The target was the acetyltransferase (GNAT) domain-containing protein from Clostridium.

Target sequence: MKNEFRLANKKDIDNILSIFFSAVENMKNLGINQWDELYPNEDVIRNDIENNKMYILTINDTPVATIVMNEEHDKEYNDLNWKYDFKEASGKVSIIHRVCVDPNIQGKGIGKKIVMLGEEELIKQGYCAIRLDAFSQNPFALKLYSCLNYLYVGDVQFRKGKFHCFEKKL

Starting nanobody, numbered sequentially along its chain: QVQLVESGGGLVQAGDSLRLSCAASGRIDGTYALGWFRQAPGKERERVASISWISLKTDYADSVKGRFTISRDNAKRTLYLQMNTLKPEDTAVYYCAAFVGKSKEYWGQGTQVTVSS

This is the structural model for those sequences.
């Protein structure tokens, strides 16, 4: 069995889109309305891939999970009291987005694994901290980040509702 | 910030066609989707059609599929909704929308479409 954590490329696009489609449908069936037909759409996902910001976990060359790691955030983050404030001294902070696990691959810790692999990659790239937001009505995401020792720092309001914001020092 | 202005609404008879236009101005950085929404009296606003910003992939509500067509003219910065075979059930205020990042929704003021039987 061959596991690989790597940047997504153009050859992966169809498989990645299928993962997101399946995840959105699965969450809708569970009453977790964090994603929809508008977001994330194909253009968002293609942009992540083309700018080398999406990593994937593969099992036997088949993508099973995604993670986007960049430095982009919505302005609502500016109103939060982040614990690792690098005001005068430059510190490099990454933002995690669009963590997605294929619901058809029974999740034996795949979400935890891809986030831990992402953390290791960000350390290699010189990042000092990670920030992210998780939908308040998605218990699986909230449990994931709690189990990985992410620190709650406050809430933001987005289109789909309230999101809890977390931070972790690397 | 994006500014959106709808036009082209009006009173028509069942079976008629109308074309709605939405002129966009301002900064469009980070836009990933545009759409048409409608709200009938006493009802929630519902999605009618959407189009992705770059790939131009379209999606339609089941109630309008095959009758309505969303399109975009990037050079004119205009979003269109061609509405064919109109029904009284299509009577609503129609809104143009742009979606940017996780939090930003920009809405026009709306244009009234009334379909008499």
């Amino acid at each position: 069995m061959k596991n690989e954590f790597r940047l997504a490329n153009k050859k992966d696009i169809d498989n990645i889109l299928s993962i997101f489609f399946s995840a959105v449908e699965n969450m809708k069936n569970l009453g977790i309305n964090q994603w929809d037909e508008l977001y994330p759409n194909e253009d968002v996902i293609r942009n992540d891939i083309e700018n080398n910001k999406m990593y994937i976990l593969t099992i036997n060359d088949t993508p099973v999970a995604t993670i986007v790691m960049n430095e982009e955030h919505d302005k609502e983050y500016n109103d939060l009291n982040w614990k690792y404030d690098f005001k005068e001294a430059s510190g490099k902070v990454s933002i995690i987005h669009r963590v997605c696990v294929d619901p058809n691959i029974q999740g034996k810790g795949i979400g935890k694994k891809i986030v831990m692999l992402g953390e290791e990659e960000l350390i290699k790239q010189g990042y000092c901290a990670i920030r992210l937001d998780a939908f308040s009505q998605n218990p699986f995401a909230l449990k994931l980040y709690s189990c990985l020792n992410y620190l709650y720092v406050g809430d933001v309001q987005f289109r789909k509702g309230k999101f809890h914001c977390f931070e972790k020092k690397l | 910030q994006v500014q959106l202005v709808e036009s082209g609404g009006g009173l028509v008879q069942a079976g008629d066609s109308l074309r709605l236009s939405c002129a966009a101005s301002g900064r469009i950085d980070g836009t990933y989707a545009l759409g048409w929404f409608r709200q009938a009296p006493g009802k929630e606003r519902e999605r009618v059609a959407s189009i992705s910003w770059i790939s131009l992939k379209t999606d339609y509500a089941d109630s309008v599929k095959g009758r309505f067509t969303i399109s975009r003219d990037n050079a004119k910065r205009t979003l269109y909704l061609q509405m064919n075979t109109l029904k009284p059930e299509d009577t609503a205020v129609y809104y143009c929308a742009a979606f940017v990042g996780k939090s930003k929704e920009y809405w026009g003021q709306g244009t009234q479409v009334t379909v008499s039987s």

All structures and binding effects described here were computed, with a score for the interface standing in for experiments.

## Mutant 1: Glu105

Changing the nanobody's glutamate 105 to tryptophan was predicted to weaken binding severely, so the starting design stayed. Glu105, in the CDR3 loop, had formed a salt bridge with the target's Arg159. With a bulky, neutral ring there, the nanobody could not be placed reliably on the target. Either lost charge or added size may have been responsible.

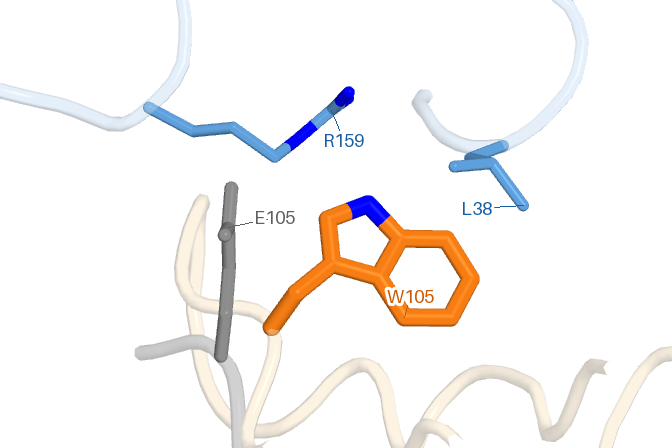
Glutamate 105 (gray) to tryptophan (orange), overlaid on the earlier pose beside target residues Leu38 and Arg159 (blue). These views use one predicted model apiece and draw its polar contacts as dashes; the discussion ignores those that don't recur across predictions.

## Mutant 2: Tyr32, Ser52 and Lys57

Tyrosine 32 to tryptophan, serine 52 to histidine and lysine 57 to threonine together proved far inferior by the score and were dropped. Tyr32 in CDR1 had rested against the target's Leu38, Tyr39 and Val44. In CDR2, Ser52 had grazed target Asn41 and Asp43, while Lys57 paired with target Glu42. No dependable pose emerged, leaving crowding and the lost charge as possible causes.

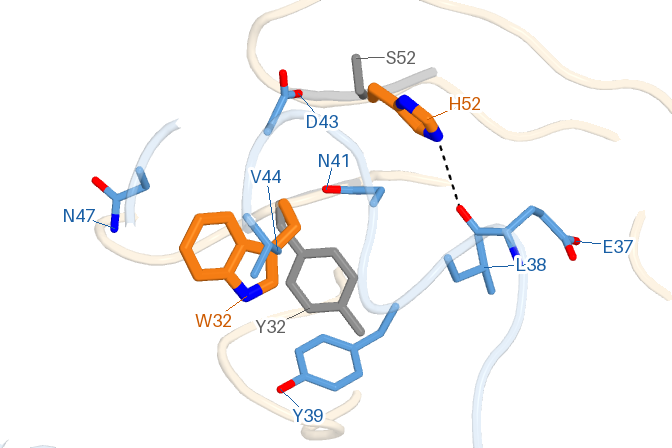
Tyrosine 32 to tryptophan and serine 52 to histidine, near target Leu38, Tyr39, Asn41 and Asp43.

## Mutant 3: Tyr32

Tyrosine 32 to histidine was predicted to strengthen binding and was kept. The smaller ring gave up tyrosine's packing against target Leu38 and Tyr39 but hydrogen-bonded to the Leu38 backbone, while staying in contact with target Asn41 and Val44. That polar fit apparently outweighed losses elsewhere: Lys57's salt bridge to target Glu42, and backbone hydrogen bonds from Lys102 and Ser103 to target Asp74.

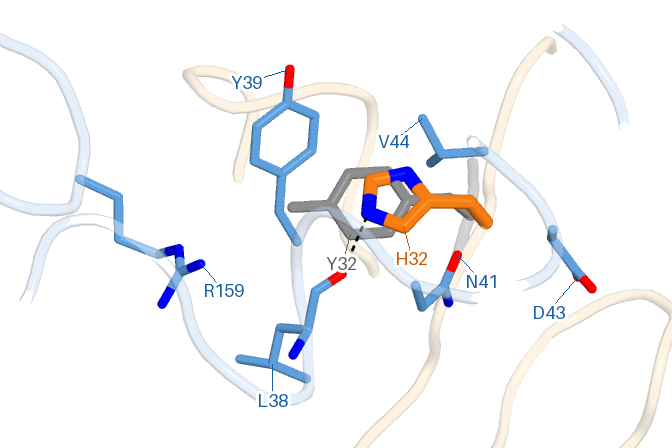
Tyrosine 32 to histidine, with target Leu38, Tyr39, Asn41 and Val44.

## Mutant 4: Trp53

With tryptophan 53 changed to tyrosine, the mutant was superior by the score and became the best design so far. Either residue at this CDR2 position hydrogen-bonded to target Asp43 through its backbone. Nearby Ser55 gained contact with target Glu42, so the smaller ring may have helped indirectly by letting the loop settle.

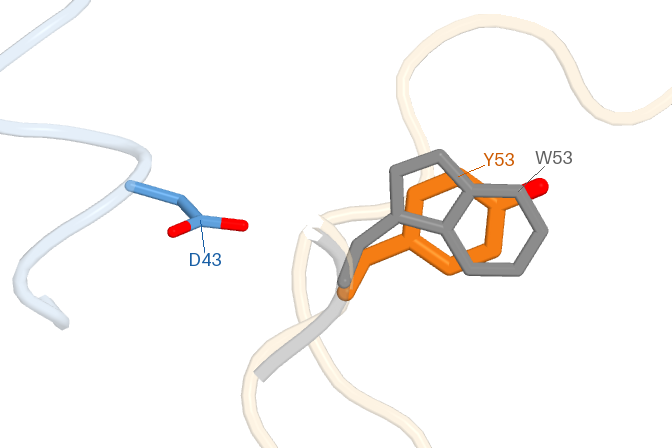
Tryptophan 53 to tyrosine, beside target Asp43.

## Mutant 5: Ser103

Serine 103 to lysine was predicted to be damaging, and serine remained. Its hydroxyl had hydrogen-bonded to the target's Asp74 and Glu76. Lysine traded those bonds for a salt bridge with Glu76 and still touched target Phe158. Although a positive charge would seem to suit an acidic patch, the short hydroxyl probably fitted its geometry better.

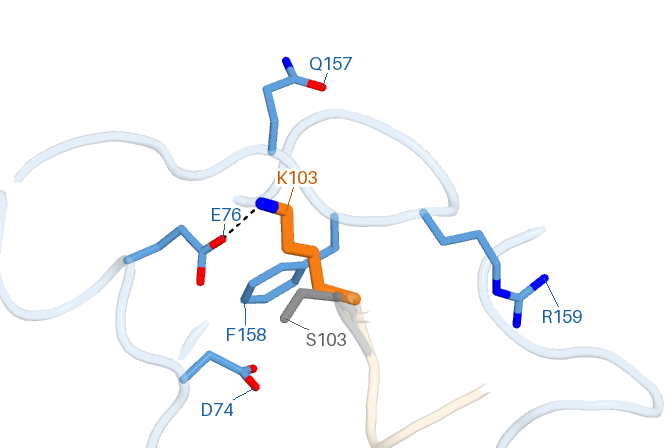
Serine 103 to lysine, with target Asp74, Glu76 and Phe158.

## Mutant 6: Lys102

Changing lysine 102 to proline was predicted to be tolerated, leaving the score about level, and was not adopted. Proline lost the salt bridge to target Asp133 but preserved the packing against target Tyr39 and Phe158 and a main-chain hydrogen bond with target Arg159. Ser55 also slipped away from target Glu42. Packing and loop shape may have mattered more here than lysine's charge.

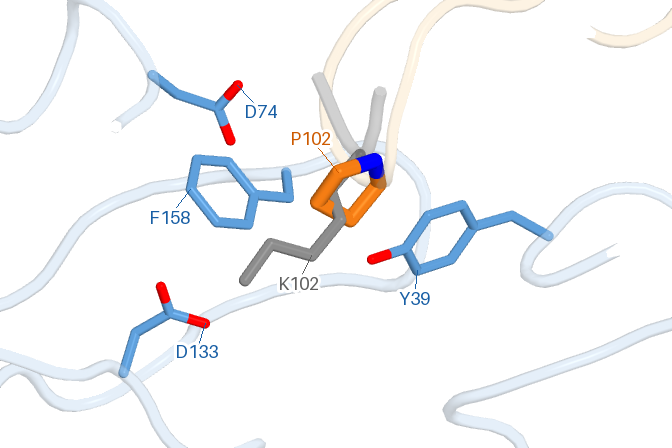
Lysine 102 to proline, among target Tyr39, Asp133 and Phe158.

## Mutant 7: Gly101, Lys102 and Lys104

Glycine 101 to serine, lysine 102 to proline and lysine 104 to leucine were jointly predicted to weaken binding greatly, and none was kept. This time Pro102 lay against target Asp74, having lost lysine's contacts with target Tyr39, Asp133, Phe158 and Arg159. Leu104 only skimmed target Lys75 and its neighbors. Since proline alone had been tolerated, the added replacements probably shifted CDR3, perhaps by removing glycine's flexibility.

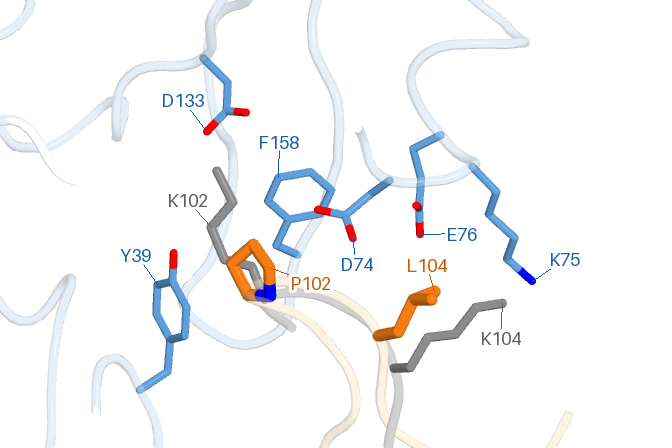
Lysine 102 to proline and lysine 104 to leucine, near target Tyr39, Asp74, Lys75 and Phe158.

## Mutant 8: His32 and Lys104

A mutant combining histidine 32 to phenylalanine with lysine 104 to glutamate was inferior by the score and was set aside. Phe32 leaned on target Leu38 and Tyr39 but could not supply histidine's hydrogen bond to the Leu38 backbone. Glu104 removed a positive charge beside target Lys75, yet hardly reached that residue, and Ser103 lost its bond to target Asp74. The missing hydrogen bonds plausibly outweighed the relief from repulsion.

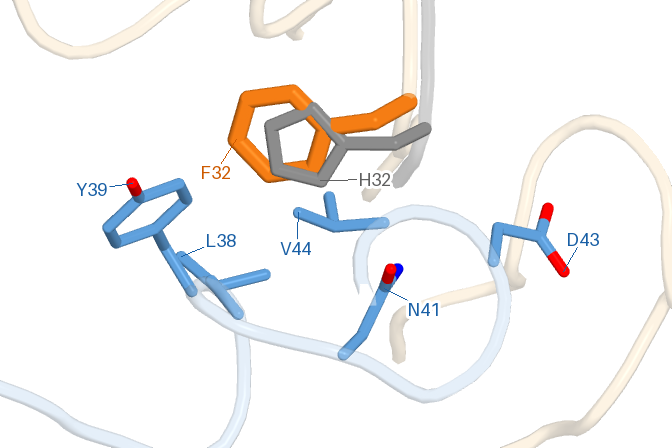
Histidine 32 to phenylalanine, with target Leu38, Tyr39 and Val44.

## Mutant 9: Val100 and Lys102

Valine 100 to alanine plus lysine 102 to arginine was predicted to be advantageous, and both were carried forward. Arg102 retained lysine's contacts and formed salt bridges with target Asp74 as well as Asp133, although Ser103 lost its bond to Asp74. Arginine's broad charged group is well suited to spanning carboxylates. Position 100 had no lasting target contact before or after, but an indirect contribution could not be excluded.

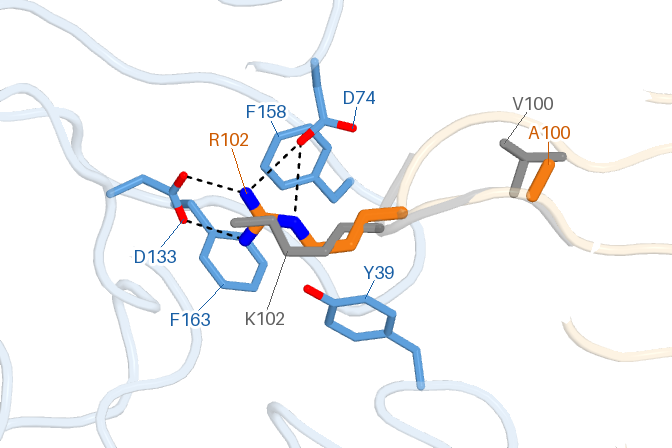
Lysine 102 to arginine and valine 100 to alanine, with target Tyr39, Asp74, Asp133 and Phe158.

## Mutant 10: Ala33

Alanine 33 to valine was far inferior by the score, so alanine stayed. This CDR1 residue had only brushed the target's Leu38 and Asn41, whereas valine pressed against Leu38. The added contact did not explain the result, though a branched side chain may have been too large for the space.

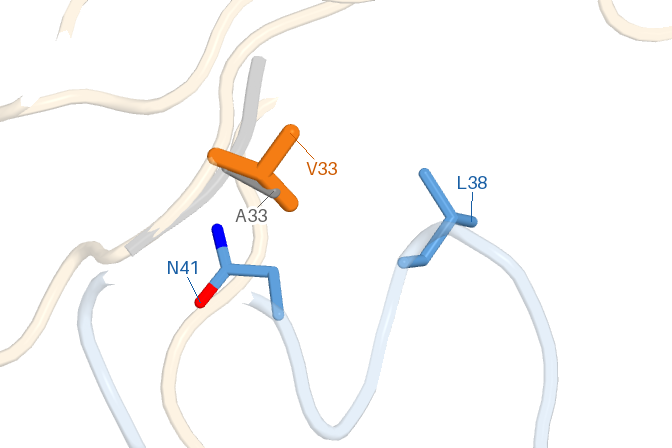
Alanine 33 to valine, beside target Leu38 and Asn41.

## Mutant 11: His32 and Ser52

Weaker binding was predicted for histidine 32 to methionine with serine 52 to isoleucine, and the pair was discarded. Met32 lost histidine's hydrogen bonds to target Leu38 and Asn41. Ile52 sat more firmly against target Asn41 and Asp43 than serine had, and the nanobody's Thr31 joined the interface. However, Tyr53 and Ser103 lost their respective bonds to target Asp43 and Glu76, suggesting that the new packing was a poor trade.

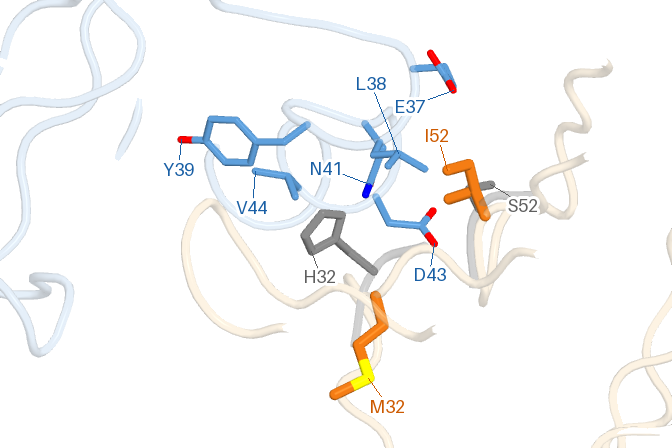
Histidine 32 to methionine and serine 52 to isoleucine, near target Leu38, Asn41 and Asp43.

## Mutant 12: His32, Ser52 and Arg102

Histidine 32 to tyrosine, serine 52 to alanine and arginine 102 to lysine were predicted to be very damaging together and were not retained. Restoring the starting residues at 32 and 102 removed the hydrogen bond to target Leu38 and the salt bridge to target Asp74. CDR3 regained hydrogen bonds to Asp74, apparently without compensating. Ala52, like serine, made only slight contact with target Asn41 and Asp43.

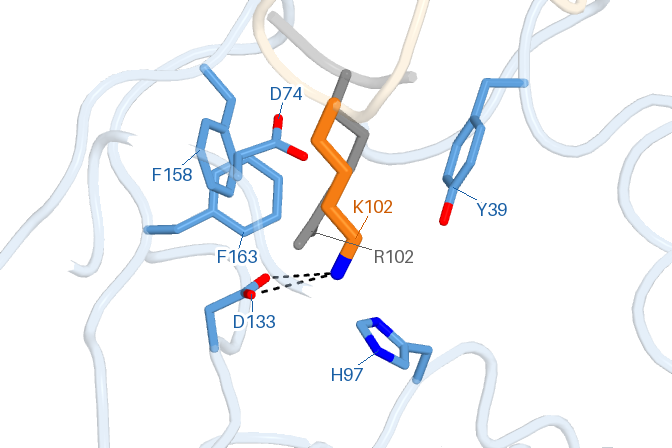
Arginine 102 to lysine, among target Tyr39, Asp74, Asp133 and Phe158.

## Mutant 13: Thr31, Ser52 and Lys57

Threonine 31 to isoleucine, serine 52 to glycine and lysine 57 to arginine were together predicted to strengthen binding, giving the best design so far. Arg57 formed a salt bridge with target Glu42, which lysine by then had merely touched. Ile31 had no persistent target contact, Gly52 still grazed target Asn41 and Asp43, and Ile54 lost some packing against Asp43. The salt bridge was the likeliest explanation, but no replacement was tested alone.

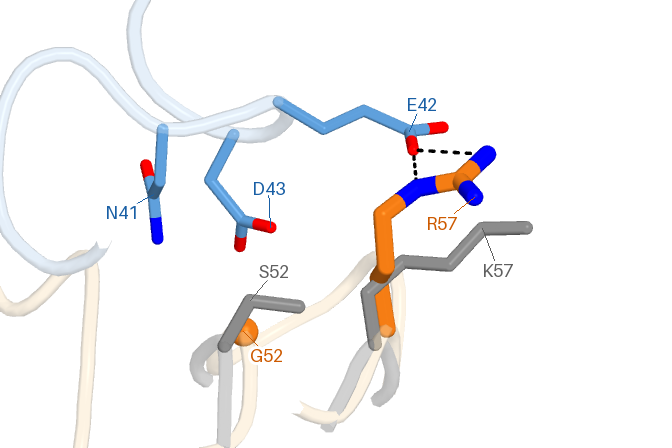
Serine 52 to glycine and lysine 57 to arginine, with target Asn41, Glu42 and Asp43.

## Mutant 14: Ile54 and Ser103

Pairing isoleucine 54 to tryptophan with serine 103 to tyrosine gave a mutant far inferior by the score, and it was dropped. Trp54 kept the backbone bond to target Asp43 and added packing there. Ser103, which by now bonded to both target Asp74 and Glu76 again, gave way to a ring lying against target Tyr39, Phe158, Arg159 and Phe163. Leaving the acidic patch may have been costly, though Trp54 could also have contributed.

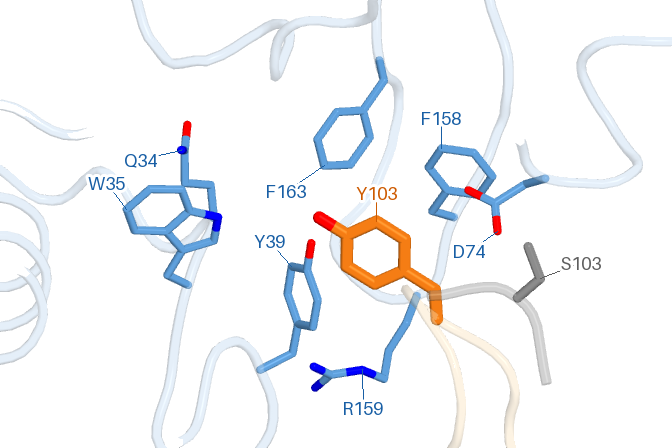
Serine 103 to tyrosine, with target Tyr39, Asp74, Phe158, Arg159 and Phe163.

## Mutant 15: Phe99

Phenylalanine 99 to valine was predicted to weaken binding sharply, so CDR3 kept its phenylalanine. Both side chains touched target Leu38, but in the mutant the nanobody's Ala33 and Phe37 did too. No lost contact accounted for the drop. Perhaps the broad ring had covered the leucine in a way that valine could not.

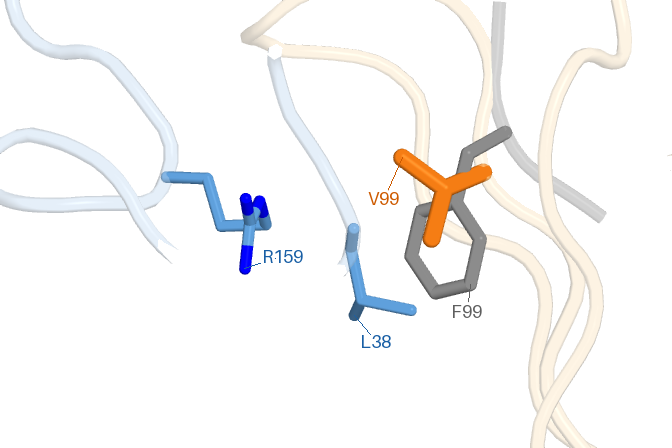
Phenylalanine 99 to valine, beside target Leu38 and Arg159.

## Mutant 16: Ala33

Changing alanine 33 to leucine was predicted to be highly damaging and went no further. Leucine turned a glancing contact with target Leu38 into a close one, while neighboring His32 lost its bond to the Leu38 backbone and made new contacts with target Tyr39 and Asn41. As with valine, extra bulk seemed to disturb the fit.

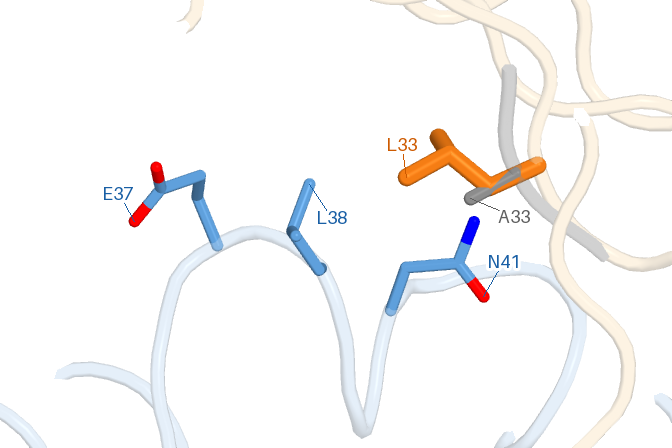
Alanine 33 to leucine, near target Glu37, Leu38 and Asn41.

## Mutant 17: Asp59

Aspartate 59 to asparagine was about equal by the score, and the best design so far stood. The replacement removed a negative charge in CDR2 next to the target's Glu37 while preserving the contact. Repulsion between the acids had apparently cost little.

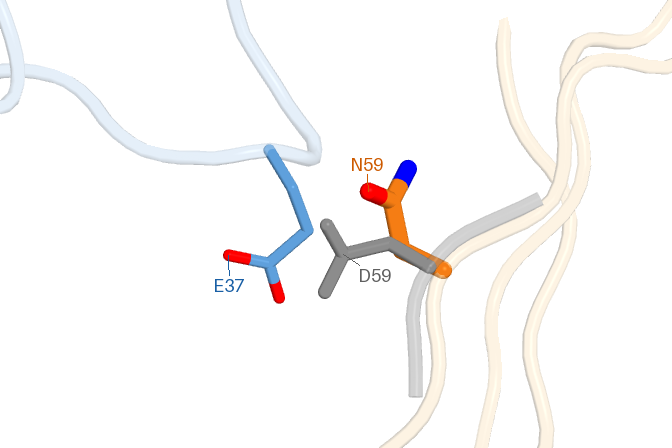
Aspartate 59 to asparagine, beside target Glu37.

## Mutant 18: Ser55 and Gly101

Much weaker binding was predicted for serine 55 to leucine with glycine 101 to leucine, and neither was kept. Leu55 spread across target Glu42, Asp43 and Arg46 but lacked serine's side-chain hydrogen bond to Asp43. Leu101, like glycine, scarcely met the target, while Arg102 exchanged its salt bridge with target Asp74 for packing and a backbone bond. Greasy side chains seemed a poor match for these acidic surroundings, though their separate effects were unknown.

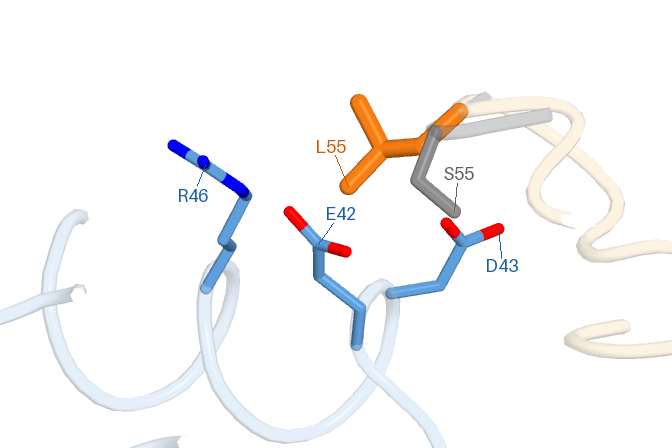
Serine 55 to leucine, with target Glu42, Asp43 and Arg46.

## The final design

The overall best was mutant 13, far superior to the starting nanobody by the score and with a confidently predicted interface. Its new residues were Ile31, His32, Gly52, Tyr53, Arg57, Ala100 and Arg102.

Final sequence: QVQLVESGGGLVQAGDSLRLSCAASGRIDGIHALGWFRQAPGKERERVASIGYISLRTDYADSVKGRFTISRDNAKRTLYLQMNTLKPEDTAVYYCAAFAGRSKEYWGQGTQVTVSS

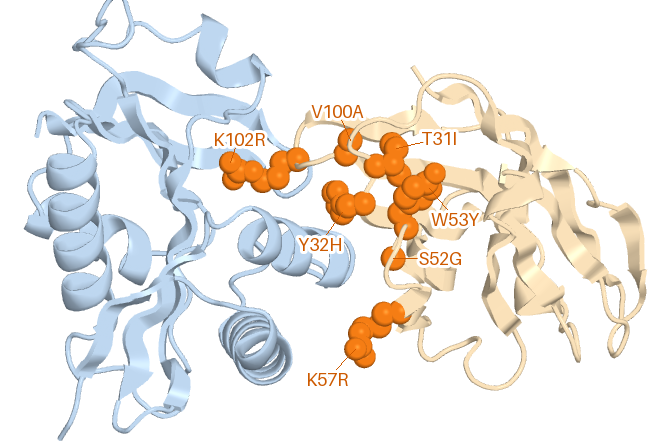
The final complex, with the target pale blue, the nanobody pale orange and the replaced side chains as orange spheres.

## What this target wants

The predictions favored well-placed polar groups around a small hydrophobic contact. At the target's Leu38, that meant a broad aromatic ring at nanobody position 99, a small alanine at 33 and a histidine at 32 to hydrogen-bond with the target backbone. In CDR2, the preferred design held target Asp43 through the backbone of residues 53 to 55 and the Ser55 hydroxyl, with tyrosine favored over tryptophan at 53. Arg57 paired with target Glu42, and framework Arg47 with target Glu37.

In CDR3, the favored arrangement laid Arg102 against target Tyr39 and Phe158 while it bridged target Asp74 and Asp133. Beside it, a short Ser103 bonded to target Asp74 and Glu76, and Glu105 met target Arg159. The arginines at 57 and 102 both arrived with other replacements, so their individual value remained an inference.

The predictions argued against enlarging positions 33 or 103, shrinking 99 or putting tryptophan at 105, and against the combinations that replaced Gly101 or Ser55. Removing like-charge pairs brought no evident gain, and extra hydrophobic contact repeatedly failed to make up for lost hydrogen bonds.